The target is a putative tellurite resistance protein B-like protein from Alphaproteobacteria.

Target sequence: MIERIKALILGANTPSARKSSQDALRIAVTALLVEASTMDGHFDEIERQTIRNLLKDRFDLSFDEIDTLLADAQGALEKSGGLYVFTHTIKETFDHTDRVRMIEMLWEVVYADGVLDDFESNLVRRIAGLLYVPDRESGEARKRVLEKMGNTASKP

Starting binder: SLEEIIPALRSLMRPLIFLYDIVMAQADAEAEAGEEEEAKEAVEAARRLRRLYRQARRLKRRVERRQQ

A model of the two together, with the target as the first chain:
Amino acid sequence: MIERIKALILGANTPSARKSSQDALRIAVTALLVEASTMDGHFDEIERQTIRNLLKDRFDLSFDEIDTLLADAQGALEKSGGLYVFTHTIKETFDHTDRVRMIEMLWEVVYADGVLDDFESNLVRRIAGLLYVPDRESGEARKRVLEKMGNTASKP
Amino acid sequence: SLEEIIPALRSLMRPLIFLYDIVMAQADAEAEAGEEEEAKEAVEAARRLRRLYRQARRLKRRVERRQQ
């Protein structure tokens, strides 16, 4: 299974899939974030910057490494036959707490411009189901994202 | 009339989300089964549904702005 996934991800213009299963995980997480952000695999600058910050916080990568990761994930999405390869990789690697954090990151991306669309909210709910995150926990994660946005606007 | 366009676009957009989910679920099942070419064909169909949704959404937003 992991070797099938690495073979698929290798077509994303990177040799890094042979380096570690860590690289496969990074690509899978990034692919889900990119899938949630735009139609047709392209995303605007606000969504791109949100994804870059989330990846920096989660993986402690340089922004150059993150930009490479984004390109690799976009290529993997173009070549994939759906989300299964990405969700399966995440299920094999993430415990439940990390899966809930993944859903929280998806909510951050779809709220990046401050307006939630029905397509994007439905996609996050579908991914939560694929990751075995119950609706209640996904809703709590969404609430945490909205509180963060309110706290940022309020400062301290 | 403009009053009828917004609800009509909503009624078009919701089935596109539903169809997108069905086709993507098929793609995922085919990928799990090792049927890569079938899965890719399903993904291409889902992308077309997503583009139709985007076009309807853009038109709806244009109509909504004219009500301001």

All structures and effects described here are unverified predictions, computed rather than measured.

Step 1. The starting binder is the first template, meaning the best design so far. Its D28 hydrogen-bonds to the backbone of target L83 and Y84, rests against Y84 and forms a salt bridge with R126. Its K40 grazes the target's K79–G81 stretch. Could D28T with K40R boost predicted affinity?

Result: No, the pair is predicted to reduce binding. T28 keeps only the Y84 packing, R40 makes no lasting contact, and binder Y20 loses its hydrogen bond to target E35. Losing aspartate's polar contacts may contribute.

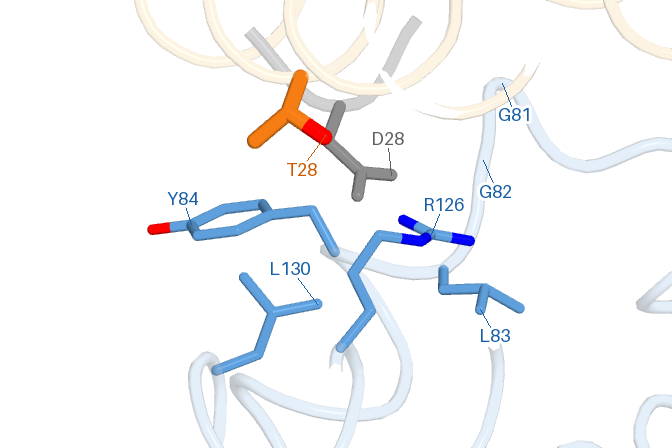
D28T near target L83, Y84 and R126, with the old side chain gray, the new one orange and target residues blue. Each close-up shows one of several predicted models, with close polar atoms joined by dashes; the text follows the consensus of the predictions, so the two can differ.

Step 2. Binder D21 hydrogen-bonds to target N122, while M24 lies against G82 and bonds to R126 through backbone. Compared with the template, is D21N with M24I predicted to bind better?

Result: No, predicted binding declines. N21 keeps its bond, but I24 only packs against R126. Branched isoleucine may fit less well than flexible methionine.

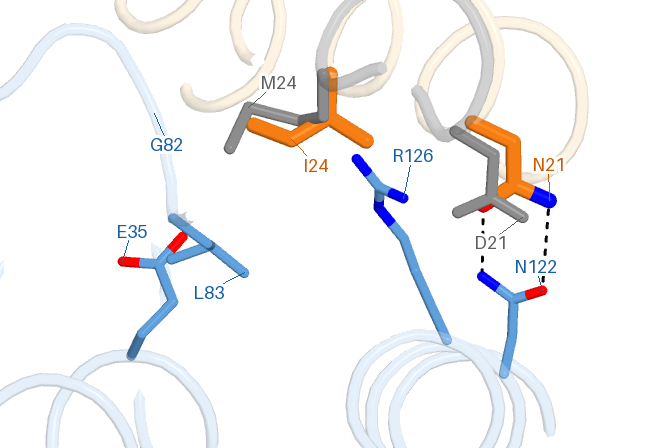
M24I and D21N near target G82, N122 and R126.

Step 3. Binder A25 barely reaches target R126, and K40 skims K79–G81. Do A25D and K40R affect modelled binding?

Result: They seem to: predicted binding improves, and both mutations enter the template. D25 forms a salt bridge with R126, R40 remains peripheral, and binder R54 gains a hydrogen bond to target M39's backbone. The new charge pair is a plausible cause, though neither mutation is tested alone.

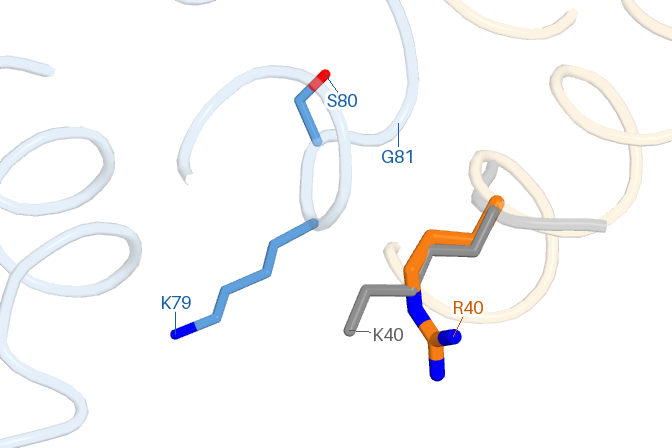
K40R beside target K79, S80 and G81.

Step 4. Binder D21 bonds to target N122. Binder R50 pairs with target E35, hydrogen-bonds to its backbone and lies against M39 and F119. Could D21N with R50Q raise computed affinity?

Result: No, predicted binding stays about level, and the template stands. N21 keeps its bond, while Q50 retains only F119, suggesting that this salt bridge is dispensable here.

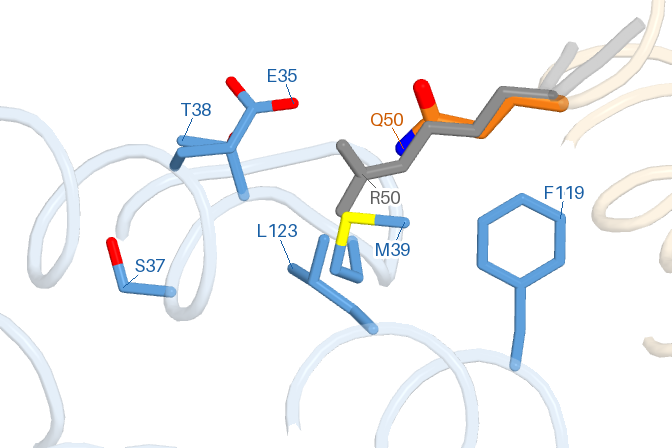
R50Q near target E35, M39 and F119.

Step 5. Binder A27 brushes target G81, and Y53 hydrogen-bonds to D117 while packing against D117 and F119. Does A27F with Y53L improve on the template?

Result: No, predicted binding declines sharply. The model cannot place this binder reliably. Leucine lacks tyrosine's ring and hydroxyl, and phenylalanine may crowd the target's loop.

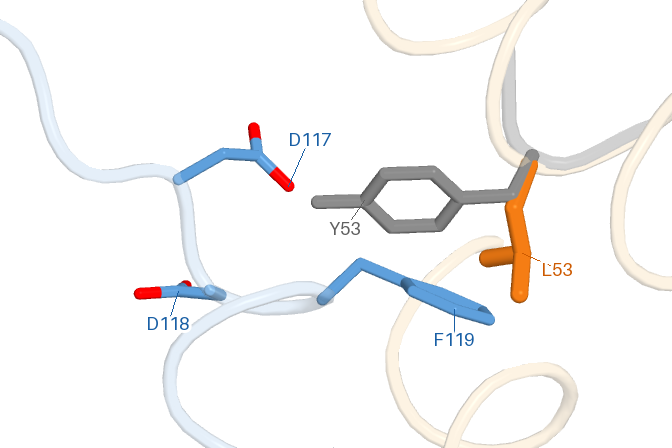
Y53L, laid onto the template's pose, near target D117 and F119.

Step 6. Binder D28 engages target L83, Y84 and R126, while R57 forms a salt bridge with D117. Do D28G and R57Q alter modelled binding?

Result: They seem to: predicted binding weakens greatly. G28 loses hold of the target and Q57 only hydrogen-bonds to D117, although binder R54 gains salt bridges to D117 and E120. Glycine may also loosen the first helix.

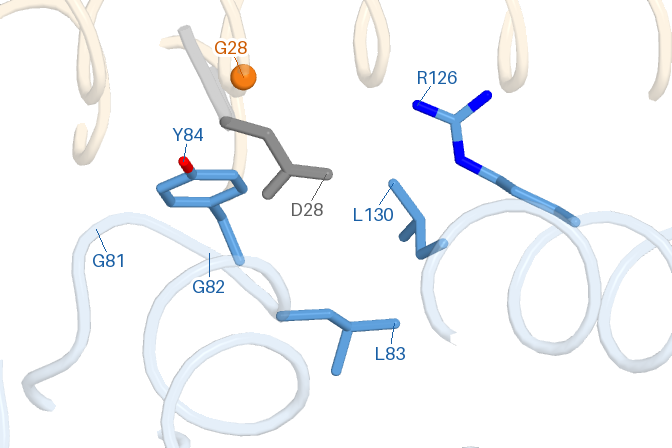
D28G near target L83, Y84 and R126.

Step 7. Binder A33, ending the first helix, and G34, in the following loop, make no lasting target contact. Could A33Y with G34Y boost predicted affinity?

Result: No, the pair is expected to reduce binding. Neither tyrosine engages the target, so contacts offer no explanation. The turn may need glycine's flexibility.

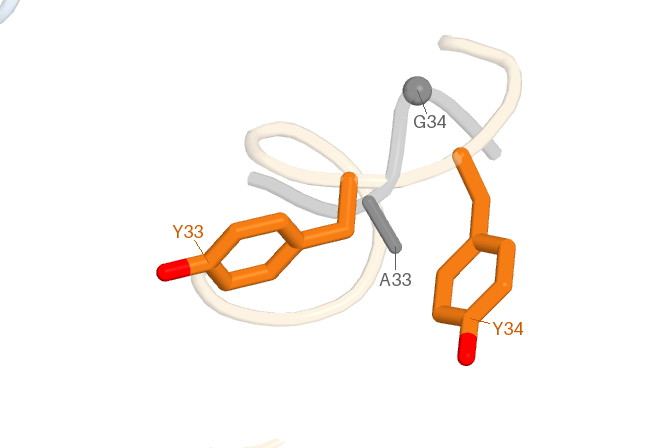
G34Y and A33Y, with the old binder laid onto the new pose and no target residue close enough to draw.

Step 8. Binder Y20 and R50 both bond to target E35 and lean on F119. Is the version with Y20Q and R50D predicted to bind better than the template?

Result: No, predicted binding falls steeply, and no dependable pose emerges. An aromatic ring is gone, and D50 probably repels E35, unlike the tolerated neutral glutamine.

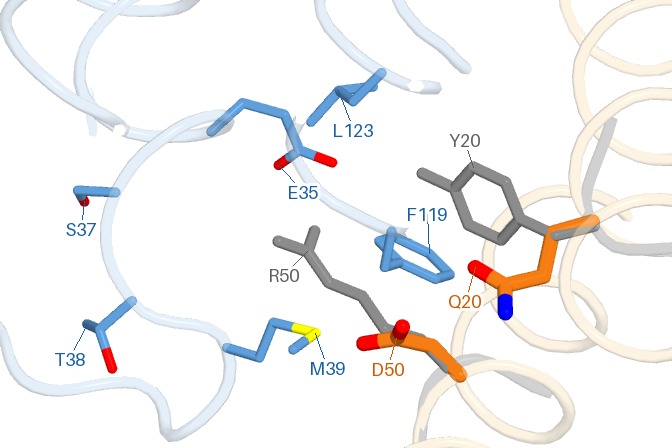
R50D and Y20Q, laid onto the template's pose, near target E35 and F119.

Step 9. Binder E32 rests on target Y84, and R47 hydrogen-bonds to the backbone of L77. Do E32V and R47M affect computed binding?

Result: They seem to: predicted binding weakens. V32 still meets Y84, but M47 loses contact, and binder A39 leaves target G81. Methionine cannot donate arginine's hydrogen bond, which may explain the decline.

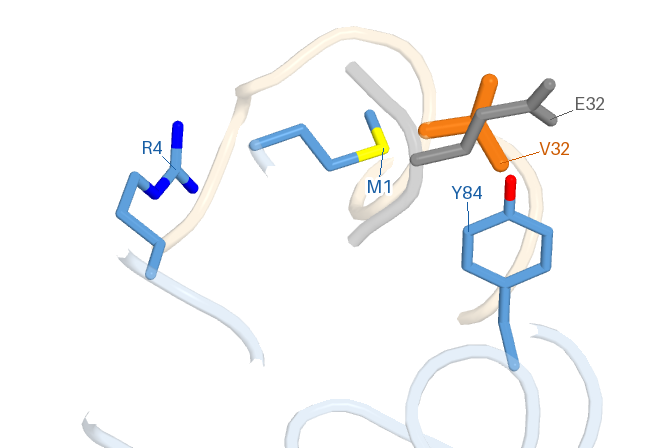
E32V near target R4 and Y84.

Step 10. Binder A31 touches target Y84 and makes a backbone hydrogen bond with R4, while R40 grazes K79–G81. Could A31P with R40I strengthen modelled binding?

Result: No, the pair is predicted to reduce it. P31 merely brushes target M1, I40 has no steady partner, and binder D28 and E32 stop packing against Y84. Proline may distort the helix.

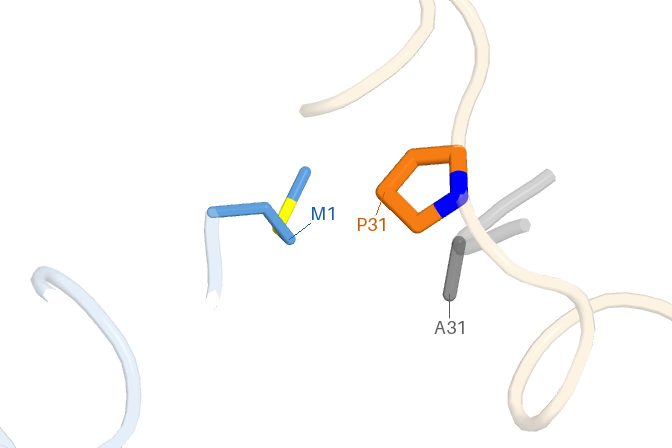
A31P near target M1, with the old binder laid onto the new pose.

Step 11. Binder Y20 hydrogen-bonds to target E35 and packs against F119, while R40 skims K79–G81. Is Y20F with R40N an improvement on the template?

Result: No, predicted binding declines. N40 stays peripheral, and F20 keeps F119 but cannot bond to E35. The missing hydroxyl is the likelier cause.

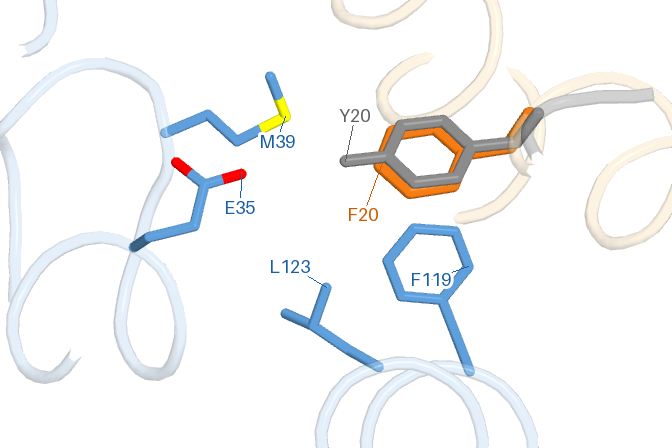
Y20F near target E35 and F119.

Step 12. Binder V43 sits against target G81, and Y53 engages D117 and F119. Do V43Y and Y53I change modelled binding?

Result: They seem to: predicted binding weakens greatly. Y43 covers G81 and G82, while I53 keeps only F119. The binder shifts, with D28 leaving target Y84. Both bulk against the loop and the lost D117 bond could contribute.

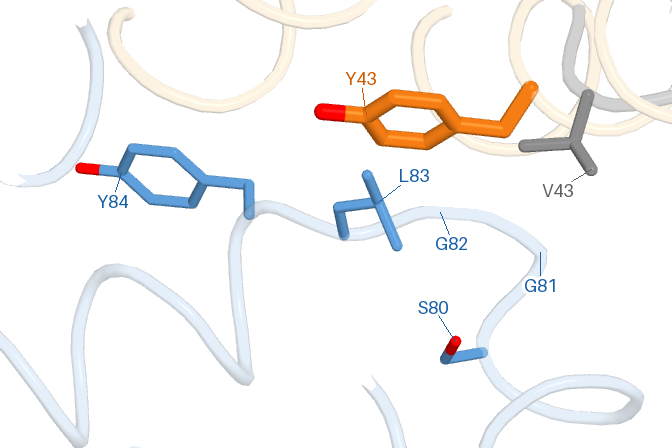
V43Y beside target G81 and G82.

Step 13. Binder D21 bonds to target N122, and D28 to the L83 and Y84 backbone and R126. Could D21N with D28Q boost predicted affinity?

Result: No, binding is expected to stay about level, so the template is unchanged. N21 keeps its bond. Q28 gives up aspartate's polar contacts but packs against target Y84 and L130, which may compensate.

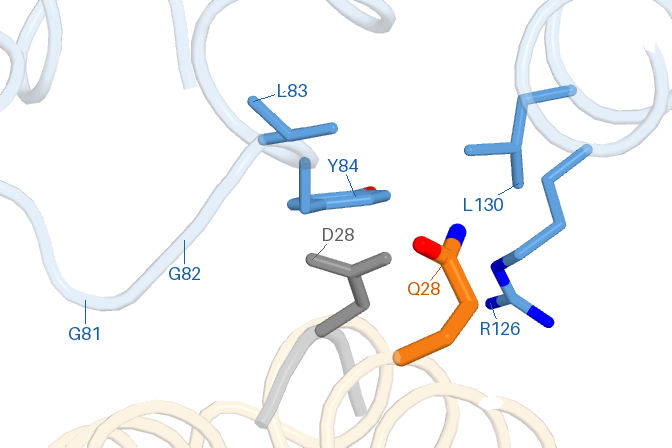
D28Q near target Y84, R126 and L130.

Step 14. Binder D21 bonds to target N122, and V43 rests on G81. Is D21N with V43A predicted to bind better than the template?

Result: Yes, predicted binding improves, and both mutations are carried forward. Both residues keep their partners, and binder M24 now reaches target L83. Alanine may let the loop settle closer, though its effect is not isolated.

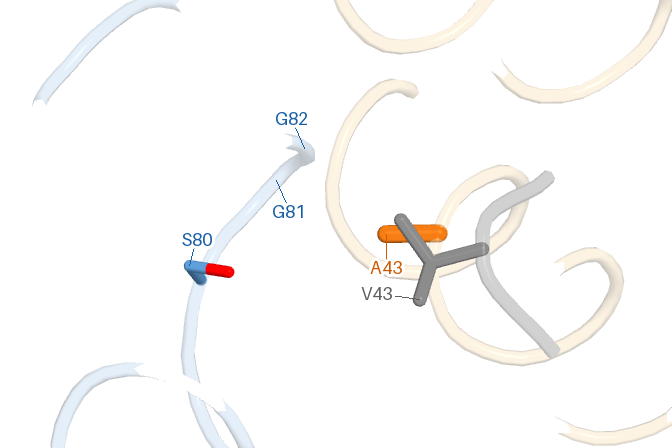
V43A beside target S80, G81 and G82.

Step 15. Binder A39 and A43 both lie against target G81. Do A39H and A43I affect computed binding?

Result: They seem to: predicted binding weakens. H39 loses contact, while I43 touches G81 and G82. Binder Y20 and D28 lose their hydrogen bonds to target E35 and the L83 and Y84 backbone, suggesting that added bulk pries the surfaces apart.

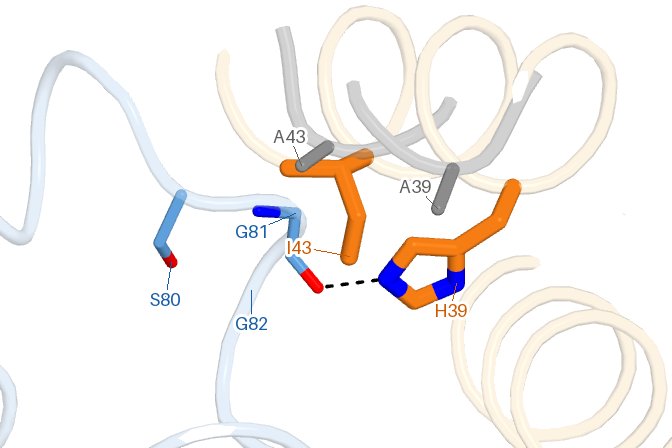
A43I and A39H beside target G81 and G82.

Step 16. Binder D28 bonds to target L83, Y84 and R126, and Y53 to D117. Could D28V with Y53F raise predicted affinity?

Result: No, the pair is predicted to reduce binding greatly. V28 only packs against Y84 and F53 against F119, while binder I17 and N21 let go of target N122. Removing polar anchors at both ends of the interface probably loosens it.

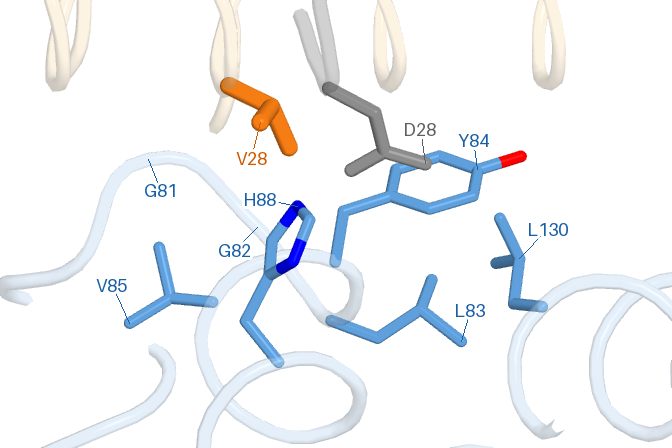
D28V near target L83, Y84 and L130.

Step 17. Binder Y20 hydrogen-bonds to target E35, and R57 forms salt bridges with D117 and E120. Does Y20F with R57I improve on the template?

Result: No, predicted binding declines. F20 packs against target F119 and L123, and I57 scarcely reaches D117. Greasy contact apparently cannot replace the lost polar bonds.

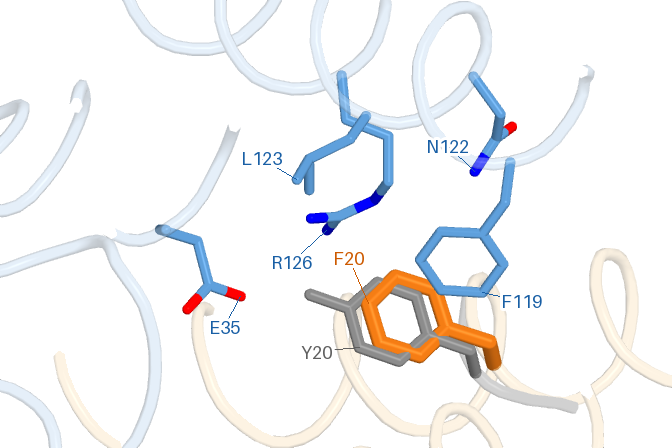
Y20F near target E35, F119 and L123.

The best design comes from step 14. It carries D21N, A25D, K40R and V43A, and is predicted to bind better than the starting binder.

Final binder: SLEEIIPALRSLMRPLIFLYNIVMDQADAEAEAGEEEEAREAAEAARRLRRLYRQARRLKRRVERRQQ

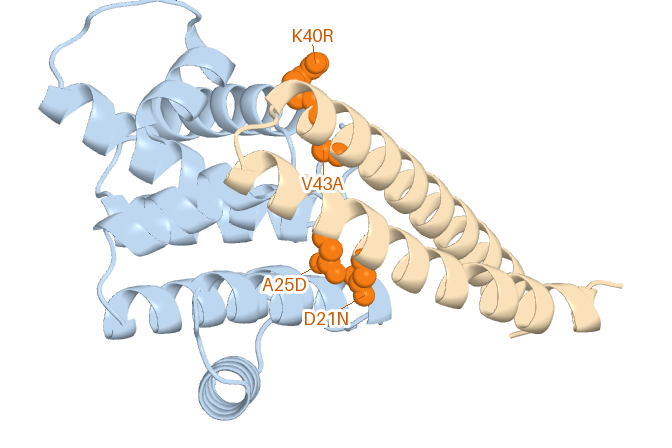
The final complex, with the target pale blue, the binder pale orange and mutated side chains as orange spheres.

The predictions favor tyrosines at binder positions 20 and 53, with rings against target F119 and hydroxyls bonded to E35 and D117. They favor arginine at 57 for the acidic D117 and E120, arginine at 47 for the backbone of L77 and E78, and aspartate at 25 for the basic R126. Binder position 28, facing target Y84, suits aspartate or glutamine, while 21 accepts aspartate or asparagine beside N122, and 50 accepts arginine or glutamine near E35. Against the target's glycine-rich loop, the predictions favor methionine at binder position 24 and small alanines at 39 and 43.

Because mutations came in pairs, individual effects remain inferences. The predictions argue against bulk facing target G81, negative charge facing E35, nonpolar substitutes for the polar anchors, proline or glycine within the binder's first helix, and large rings at its turn.